The starting design is a 63-residue helical minibinder that rests its first and third helices and its C-terminal tail against an amidohydrolase-related domain-containing protein from Actinomycetes.

Target sequence: MTAGSIQGRHAGSGDVLTITYDTERILAINRSRDPANDVPILSAGLIDAQVNGFRGHDVNAADGTSGTIQEITAELAKVGVTTWVPTIITASENSILAALGRIEQARKADVVVANAIPSVHIEGPFISDQDGPRGVHDADQIRPIDSVEVSRWQSVGARIGVVTVSPHAADAVDQIAKLCSLGITVAIGHTHATPEQIIAAVDAGATLSTHLGNGIESYIRRHPNPIWTQLADDRLTCGLIADGHHLPGDTLEVMLRAKGPDKAFLVSDATALAGHPPGLYETAVGGVVDLNAEGRLSYVGTDFLAGAAASLADGLRNVLQVTTAGLPQALRLVTENPARIIPGARPGLGRLRVGAPSDFVLLTENGEVLKVVQSGKNVSRA

Starting binder sequence: NEYKEEVIEMLEDILEMAKNDDDPDEEAIEELEEIIDYLKNNDLSDEEIEDILDDFYDKYYDD

Co-folded model of the target and the binder:
Amino acid sequence: MTAGSIQGRHAGSGDVLTITYDTERILAINRSRDPANDVPILSAGLIDAQVNGFRGHDVNAADGTSGTIQEITAELAKVGVTTWVPTIITASENSILAALGRIEQARKADVVVANAIPSVHIEGPFISDQDGPRGVHDADQIRPIDSVEVSRWQSVGARIGVVTVSPHAADAVDQIAKLCSLGITVAIGHTHATPEQIIAAVDAGATLSTHLGNGIESYIRRHPNPIWTQLADDRLTCGLIADGHHLPGDTLEVMLRAKGPDKAFLVSDATALAGHPPGLYETAVGGVVDLNAEGRLSYVGTDFLAGAAASLADGLRNVLQVTTAGLPQALRLVTENPARIIPGARPGLGRLRVGAPSDFVLLTENGEVLKVVQSGKNVSRA
Amino acid sequence: NEYKEEVIEMLEDILEMAKNDDDPDEEAIEELEEIIDYLKNNDLSDEEIEDILDDFYDKYYDD
């Protein structure tokens, strides 16, 4: 049964599309080759593979509930993000299991939430404990890669899609291979690992770079270095934070050129502070951060970034402003490309195809979100 | 392969819609049936499945 219809211009072909859909899938696409119609850009809903929180809600909050996950899903949809990967950061095993439980409960309670959350990203605890690479993560909870622990996490029900690790320890190759045998996508991040250790991790099955260029040492040798190594290896698809604070525009441009059209995607890496006014805030892990008027989030008394306060849609607009990417290329970074690497993604996610999920955004040519449809339902923008 | 199973389910839904269309495309229906059968009877990587889907969509749904 048809739930609705939406019309817009495809950014790549320039065709005007009229799409009919139900609450699950695209039912039909009618194309007009008449370019005179002045309609907004129509895209699949935006896909954010790394979200810690948004607009006052934190995936990792100890007092969180399944309602917390529902609220983040709803708030992200208002800015065009119809699919997201809840990201749990370094914590005790009991805290990780509790966060997974809240996500599973939210998914079971609401089909829209289940559609929006294909899997979970566990960023840590198997990362570097060094200042710089560690970032905001709780040093007391950092521990060696433990595939046996991960197998216990899988018993909760929520699908573990991605685990981010630092491959700096001698047993990293063996543990990464074991994680891959569990059906886990292994990402490299928050690391002081050498280029040689990174290559060995990729040989063992790692396929992603978590926010490349961030969560690393403040100083690295010119050559070889871990950024060049990850850019050069086509087996790695890299996530990039494009909020204007985590990567300078020229760095972002070069990284996009190096990875080509298919091996990069944007993430927000958003925190619960996204959408808050400028000011000083205490974090869930303890510590004071400064959110300035430009949206930069940093530890008080340092120049270290403490997370992101921008949405994925802000990142899309920034890419269009500070790089040579056109709108078709930029949209792939937030639709097709993340959909390809997210375990649990439904067939056709991130694409406009018959049978694909009924998630849509209408945009201006500058990437401003005008209208959102999620699971075949209009999203009220506030 | 969980992804393959989800693709088969999607294609079976598309097949049902195609058969119930007022003006059925018999070639598309026949090829959908062949693709579904092929997927059910072969071990395929996710990438191989995507290539099959891309070829089908290019022929019958995308210009």

All structures here are predictions, and each effect reflects a computed assessment of the interface, not a measurement.

Along binder helix 1, Tyr3, Glu6, Val7 and Met10 gather around target Pro347. Met10 also reaches target Arg25 and Gly355, Ile14 lies against target Val354 and Gly355, and Met17 meets target Leu27. Binder Glu2 and Asp13 form salt bridges with target Arg159 and Arg25, respectively, although Asp13 also sits near the like charge of target Glu24.

On binder helix 3, Asp54 pairs with target Arg351 and Arg353, while Tyr57 leans on Arg353 and hydrogen-bonds to the backbone of Val354. In the binder's tail, Tyr61 contacts that same valine and Asp62 pairs with target Arg31.

The variant Met17Leu/Asp46Arg ranks higher than the starting design. Leucine at binder position 17 keeps the contact with target Leu27, using a less flexible hydrophobic side chain. On helix 3, Asp46 has no stable partner, whereas the longer arginine hydrogen-bonds to the backbone of target Ala339. Binder Asp62 loses its salt bridge to target Arg31. The new hydrogen bond may account for the gain, but neither mutation is tested alone. This variant becomes the current lead, on which further mutations are made.

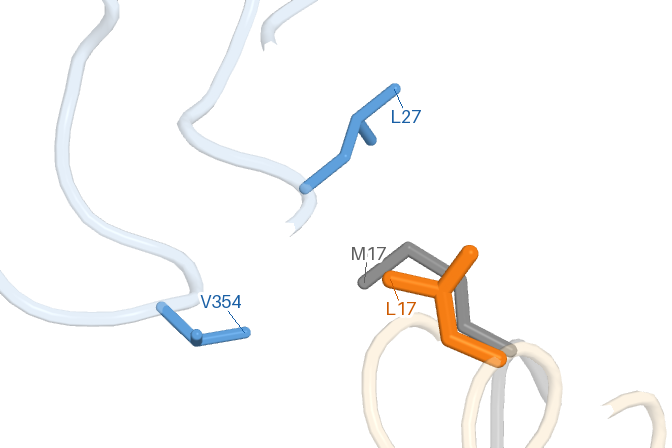
Met17Leu is shown beside target Leu27 and Val354, with the old side chain in gray, the new one in orange and target residues in blue. Dashes in these pictures mark polar contacts in a single prediction; the text counts only contacts that most of the models share.

With Leu17Phe/Asp63Glu, predicted binding is weaker than for the current lead. The phenylalanine retains target Leu27 and extends to Ala28. At the binder's C-terminus, the backbone hydrogen bond from Asp63 to target Arg31 gives way to a salt bridge from Glu63 to target Arg351, and binder Arg46 loses its bond to target Ala339. The added contacts apparently fail to offset the lost hydrogen bonds, and neither mutation is kept.

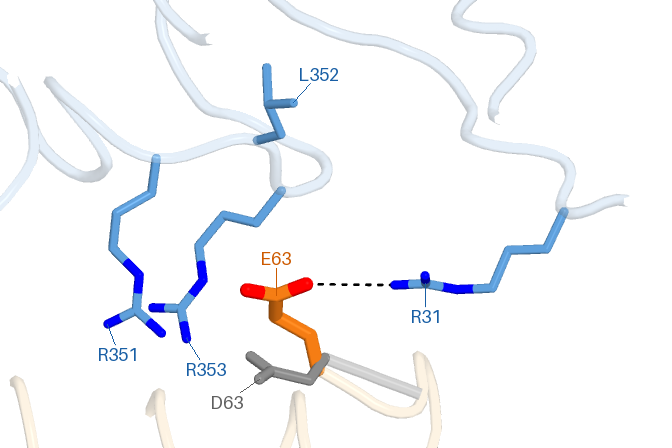
Asp63Glu is shown with target Arg31, Arg351, Leu352 and Arg353.

For Met10Gln/Asp63Tyr, predicted affinity falls sharply. Like the methionine, binder Gln10 lies against target Pro347 and Gly355, and it adds hydrogen bonds to their backbones. Tyr63 gives up the bond to target Arg31 and only grazes Val354. Elsewhere, binder Glu50 gains a salt bridge to target Arg353, while binder Leu17 leaves target Leu27. Stripping water from a polar amide may cost more than its new bonds return, though the poorly engaged tyrosine could also be responsible. The current lead stands.

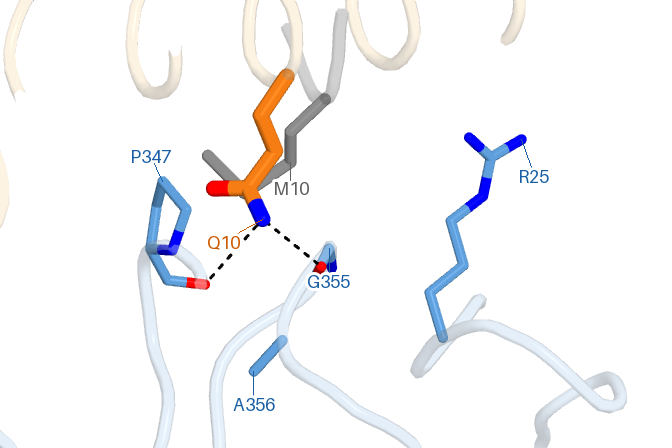
Met10Gln is shown with target Arg25, Pro347, Gly355 and Ala356.

Asp13Tyr/Tyr57Lys ranks far lower than the current lead and is discarded. The variant cannot be placed reliably on the target, so only the old contacts can be interpreted. Replacing Asp13 removes both its attraction to target Arg25 and its likely repulsion from Glu24. Replacing Tyr57 removes the ring that lies on target Arg353 and puts a positive charge in its place, plausibly a poor match for this arginine-rich patch.

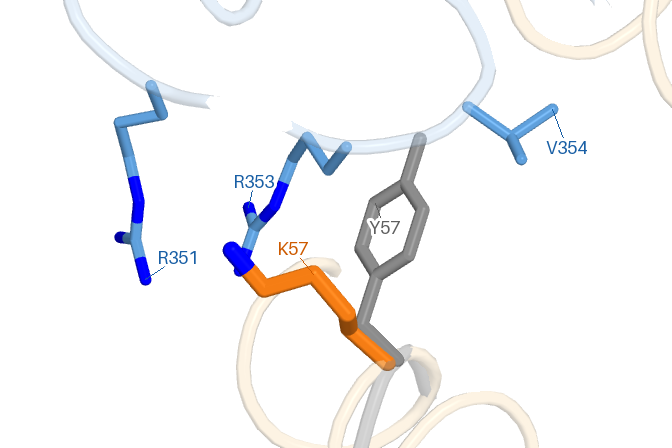
Tyr57Lys, with the variant laid onto the earlier design's pose, is shown near target Arg351, Arg353 and Val354.

Glu2Ser/Tyr57Glu makes predicted binding much weaker, again without a dependable bound arrangement. Serine cannot reproduce the salt bridge from binder Glu2 to target Arg159. Glutamate at position 57 could in principle pair with target Arg353, but it lacks tyrosine's broad, flat surface. Poor results with either charge at this position suggest that the ring matters, although each comes with another mutation. The current lead is unchanged.

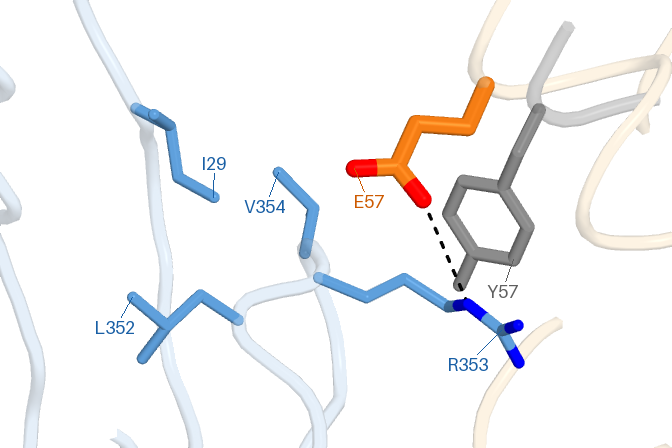
Tyr57Glu is shown with target Ile29, Leu352, Arg353 and Val354.

With Glu6Ala/Asp63Leu, predicted affinity rises. Binder Ala6 preserves the contact with target Pro347 while removing a charge beside that nonpolar ring. Leu63 exchanges the backbone hydrogen bond to target Arg31 for packing against target Leu17, Ile29 and Leu352. An aliphatic side chain suits this hydrophobic patch and probably anchors the tail, though the alanine may share the credit. Both mutations enter the current lead.

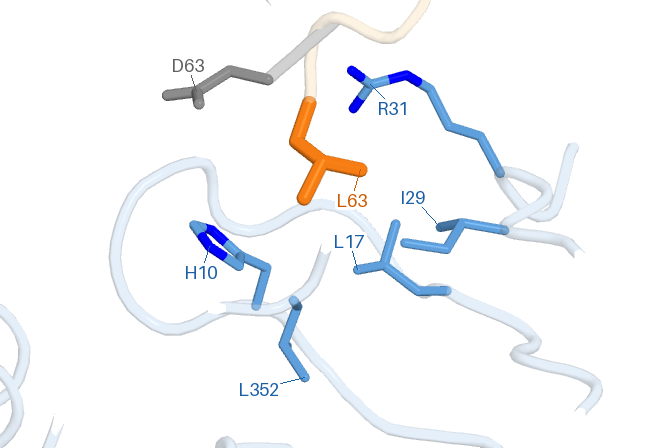
Asp63Leu, with the old binder laid onto the new pose, is shown among target His10, Leu17, Ile29, Arg31 and Leu352.

Glu27Asp/Glu33Arg leaves the ranking essentially unchanged. Both positions lie on binder helix 2, and neither holds a steady contact with the target before or after mutation. This likely explains why even a charge reversal has so little effect. The pair is not carried forward.

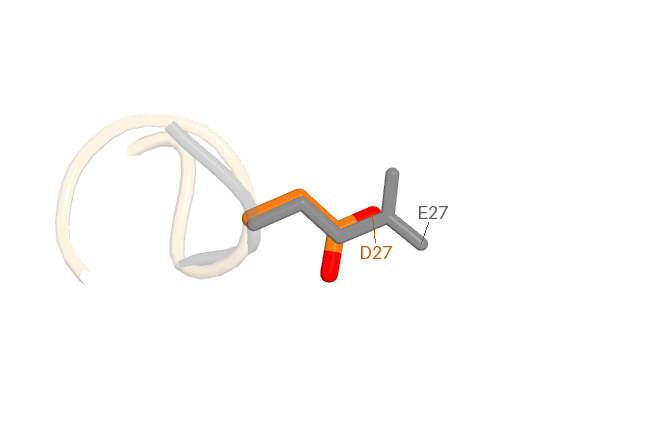
Glu27Asp is shown on the binder, with no target residue close enough to be drawn.

Tyr3Met/Ile14Thr produces a large fall in predicted affinity, and its position on the target is uncertain. In the current lead, binder Tyr3 covers target Pro347 and Ile14 covers target Val354 and Gly355. Aromatic rings stack well on proline, and threonine brings a hydroxyl into a largely nonpolar contact, so either mutation could unseat helix 1. Their effects cannot be separated, and both are dropped.

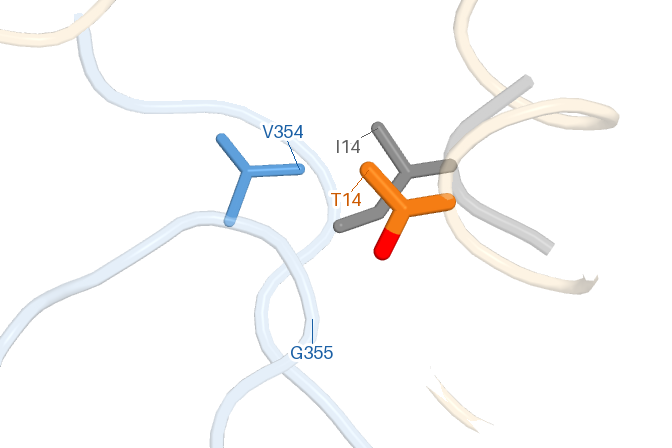
Ile14Thr is shown with target Val354 and Gly355.

Ile14Val/Asp62Pro gives stronger predicted binding. The smaller Val14 keeps target Val354 but no longer reaches Gly355. Pro62 only brushes target Arg31, to which Asp62 makes a backbone hydrogen bond. Binder Leu63 now supplies such a bond and rests against target His10, losing contact with target Leu17. Binder Asp13 is also no longer close to target Glu24. Proline restricts the backbone and may hold the tail in a favorable shape, although its contribution is not isolated. Because valine and threonine are similar in size, reduced bulk at position 14 is unlikely to explain the preceding result. This variant becomes the current lead.

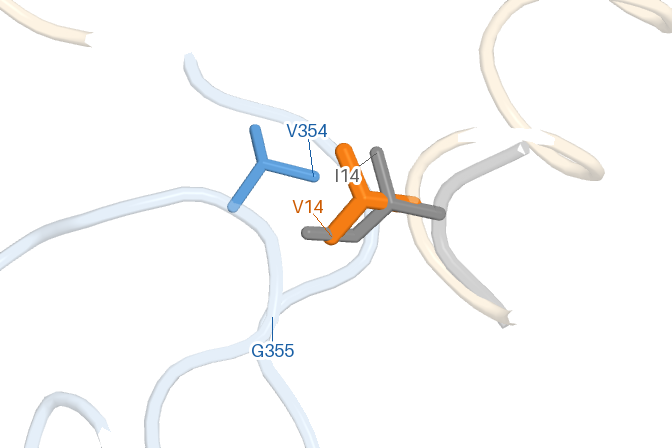
Ile14Val is shown with target Val354 and Gly355.

Glu9Val/Leu63Lys ranks much lower. Binder Glu9 makes only glancing contact with target Arg25, and valine there has no stable partner. The change in the tail is greater: Lys63 loses leucine's packing on target His10 and Ile29 and the backbone bond to Arg31, merely skimming target Ser13, Asp15 and Arg31. Binder Met10 also parts from target Arg25. Loss of the hydrophobic tail anchor is the likelier cause, and the current lead is retained.

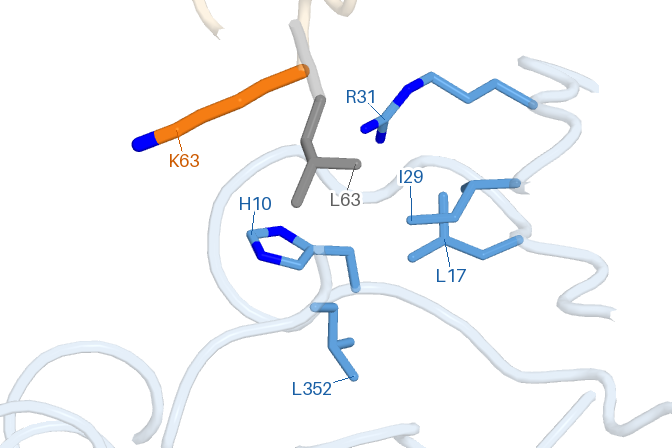
Leu63Lys is shown among target His10, Leu17, Ile29, Arg31 and Leu352.

For Asp13Asn/Asp54Trp, predicted binding is weaker. Binder Asn13 still lies against target Arg25 but cannot form a salt bridge. Trp54 contacts target Gly348 and Arg351 in place of the aspartate's charge pairing with Arg351 and Arg353. Binder Asp58, Tyr61 and Leu63 pick up interactions with target Arg353, yet Met10 loses target Arg25 and Arg46 loses its bonds to the target backbone at Ala339 and Ile342. Tryptophan may be a poor substitute for a compact acid between arginines, though so broad a rearrangement obscures the cause. Neither mutation is adopted.

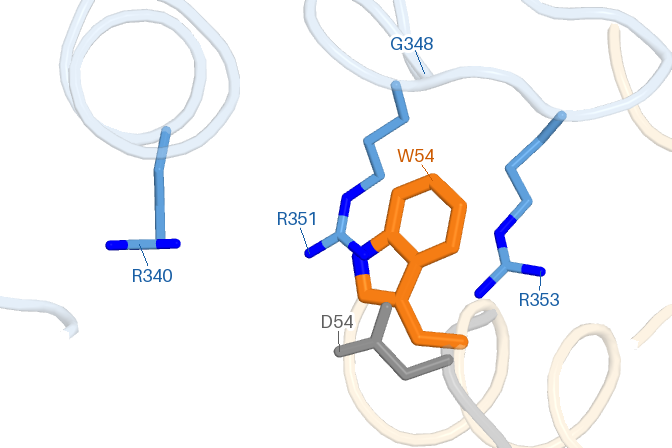
Asp54Trp is shown with target Arg340, Gly348, Arg351 and Arg353.

Val7Ala/Glu50Asp ranks about level with the current lead. Alanine at binder position 7 still meets target Pro347, suggesting that a methyl group is enough there. Shortening binder Glu50 removes only a marginal contact with target Arg351. The current lead keeps Val7 and Glu50.

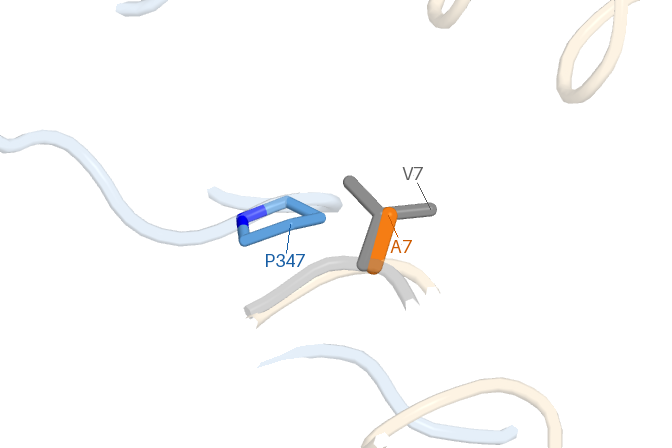
Val7Ala is shown beside target Pro347.

With Leu53Met/Tyr57Gln, predicted affinity falls. Binder Met53 settles against target Arg353, which leucine hardly reaches. Gln57 preserves tyrosine's contacts with target Arg353 and Val354 and adds a hydrogen bond to the backbone of Leu352. Binder Glu50 and Tyr61 gain contacts with target Arg353 and Ala28, respectively. However, binder Met10 leaves target Pro347, Arg46 and Leu63 lose their respective hydrogen bonds to target Ile342 and Arg31, and Asp13 again approaches target Glu24. The local contacts do not explain the decline, which may reflect a shift of the whole binder. The variant is set aside.

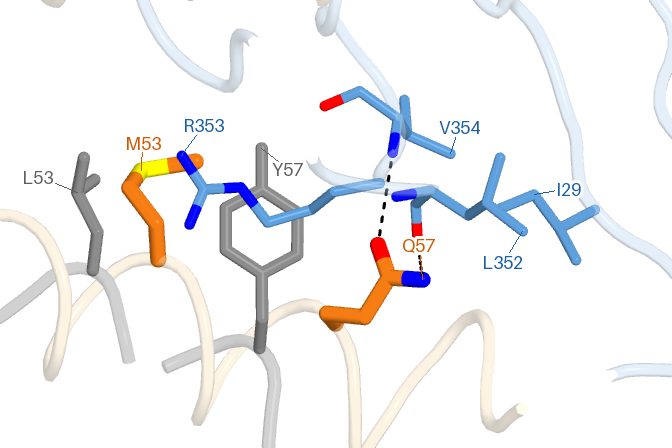
Tyr57Gln and Leu53Met are shown with target Ile29, Leu352, Arg353 and Val354.

Glu9Asp/Asp13Glu has no appreciable effect on predicted binding. The shorter Asp9 loses a faint contact with target Arg25, while Glu13 stays against that arginine without forming the aspartate's salt bridge. Binder Met10 also loses contact with it. These interactions with Arg25 therefore appear to contribute little, and the current lead stays as it is.

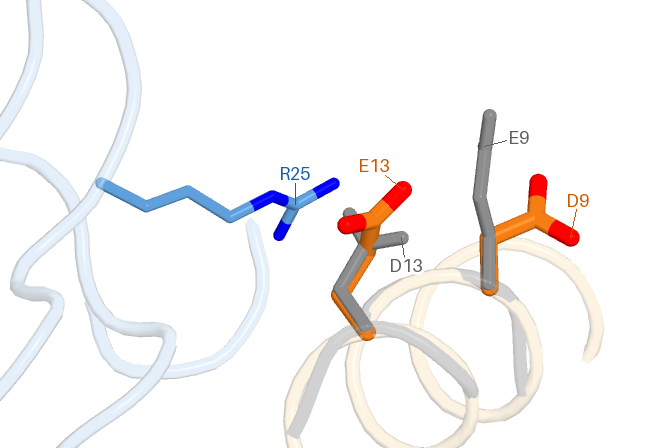
Asp13Glu and Glu9Asp are shown beside target Arg25.

The best design overall carries Glu6Ala/Ile14Val/Met17Leu/Asp46Arg/Asp62Pro/Asp63Leu. It ranks far higher than the starting design, and its interface is predicted with confidence.

Final binder sequence: NEYKEAVIEMLEDVLELAKNDDDPDEEAIEELEEIIDYLKNNDLSREEIEDILDDFYDKYYPL

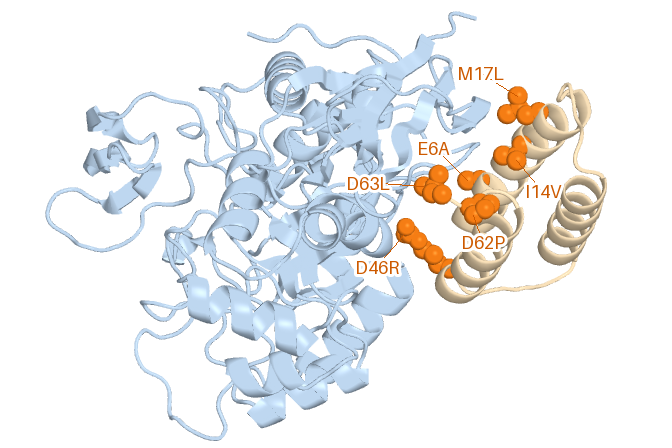
The whole final complex is shown with the target in pale blue, the binder in pale orange and the side chains that differ from the start as orange spheres.

Against this target, the predictions favor a largely nonpolar face on binder helix 1: Tyr3 and Met10 around target Pro347, with small residues sufficing at positions 6 and 7, and aliphatic side chains at 14 and 17 against target Val354 and Leu27. On helix 3, they favor an arginine at 46 that reaches the target backbone, an acid at 54 between target Arg351 and Arg353, and a tyrosine at 57. The preferred tail has proline at 62 and leucine at 63, the latter seated on target His10 and Ile29. Because the mutations come in pairs, each preference is an inference. The predictions argue against polar replacements at binder positions 10 and 14, bulky aromatics at 17, 54 and 63, a charged side chain at 63, and loss of the ring at 57. They also discourage gaining a local hydrogen bond or salt bridge at the expense of contacts elsewhere on the interface.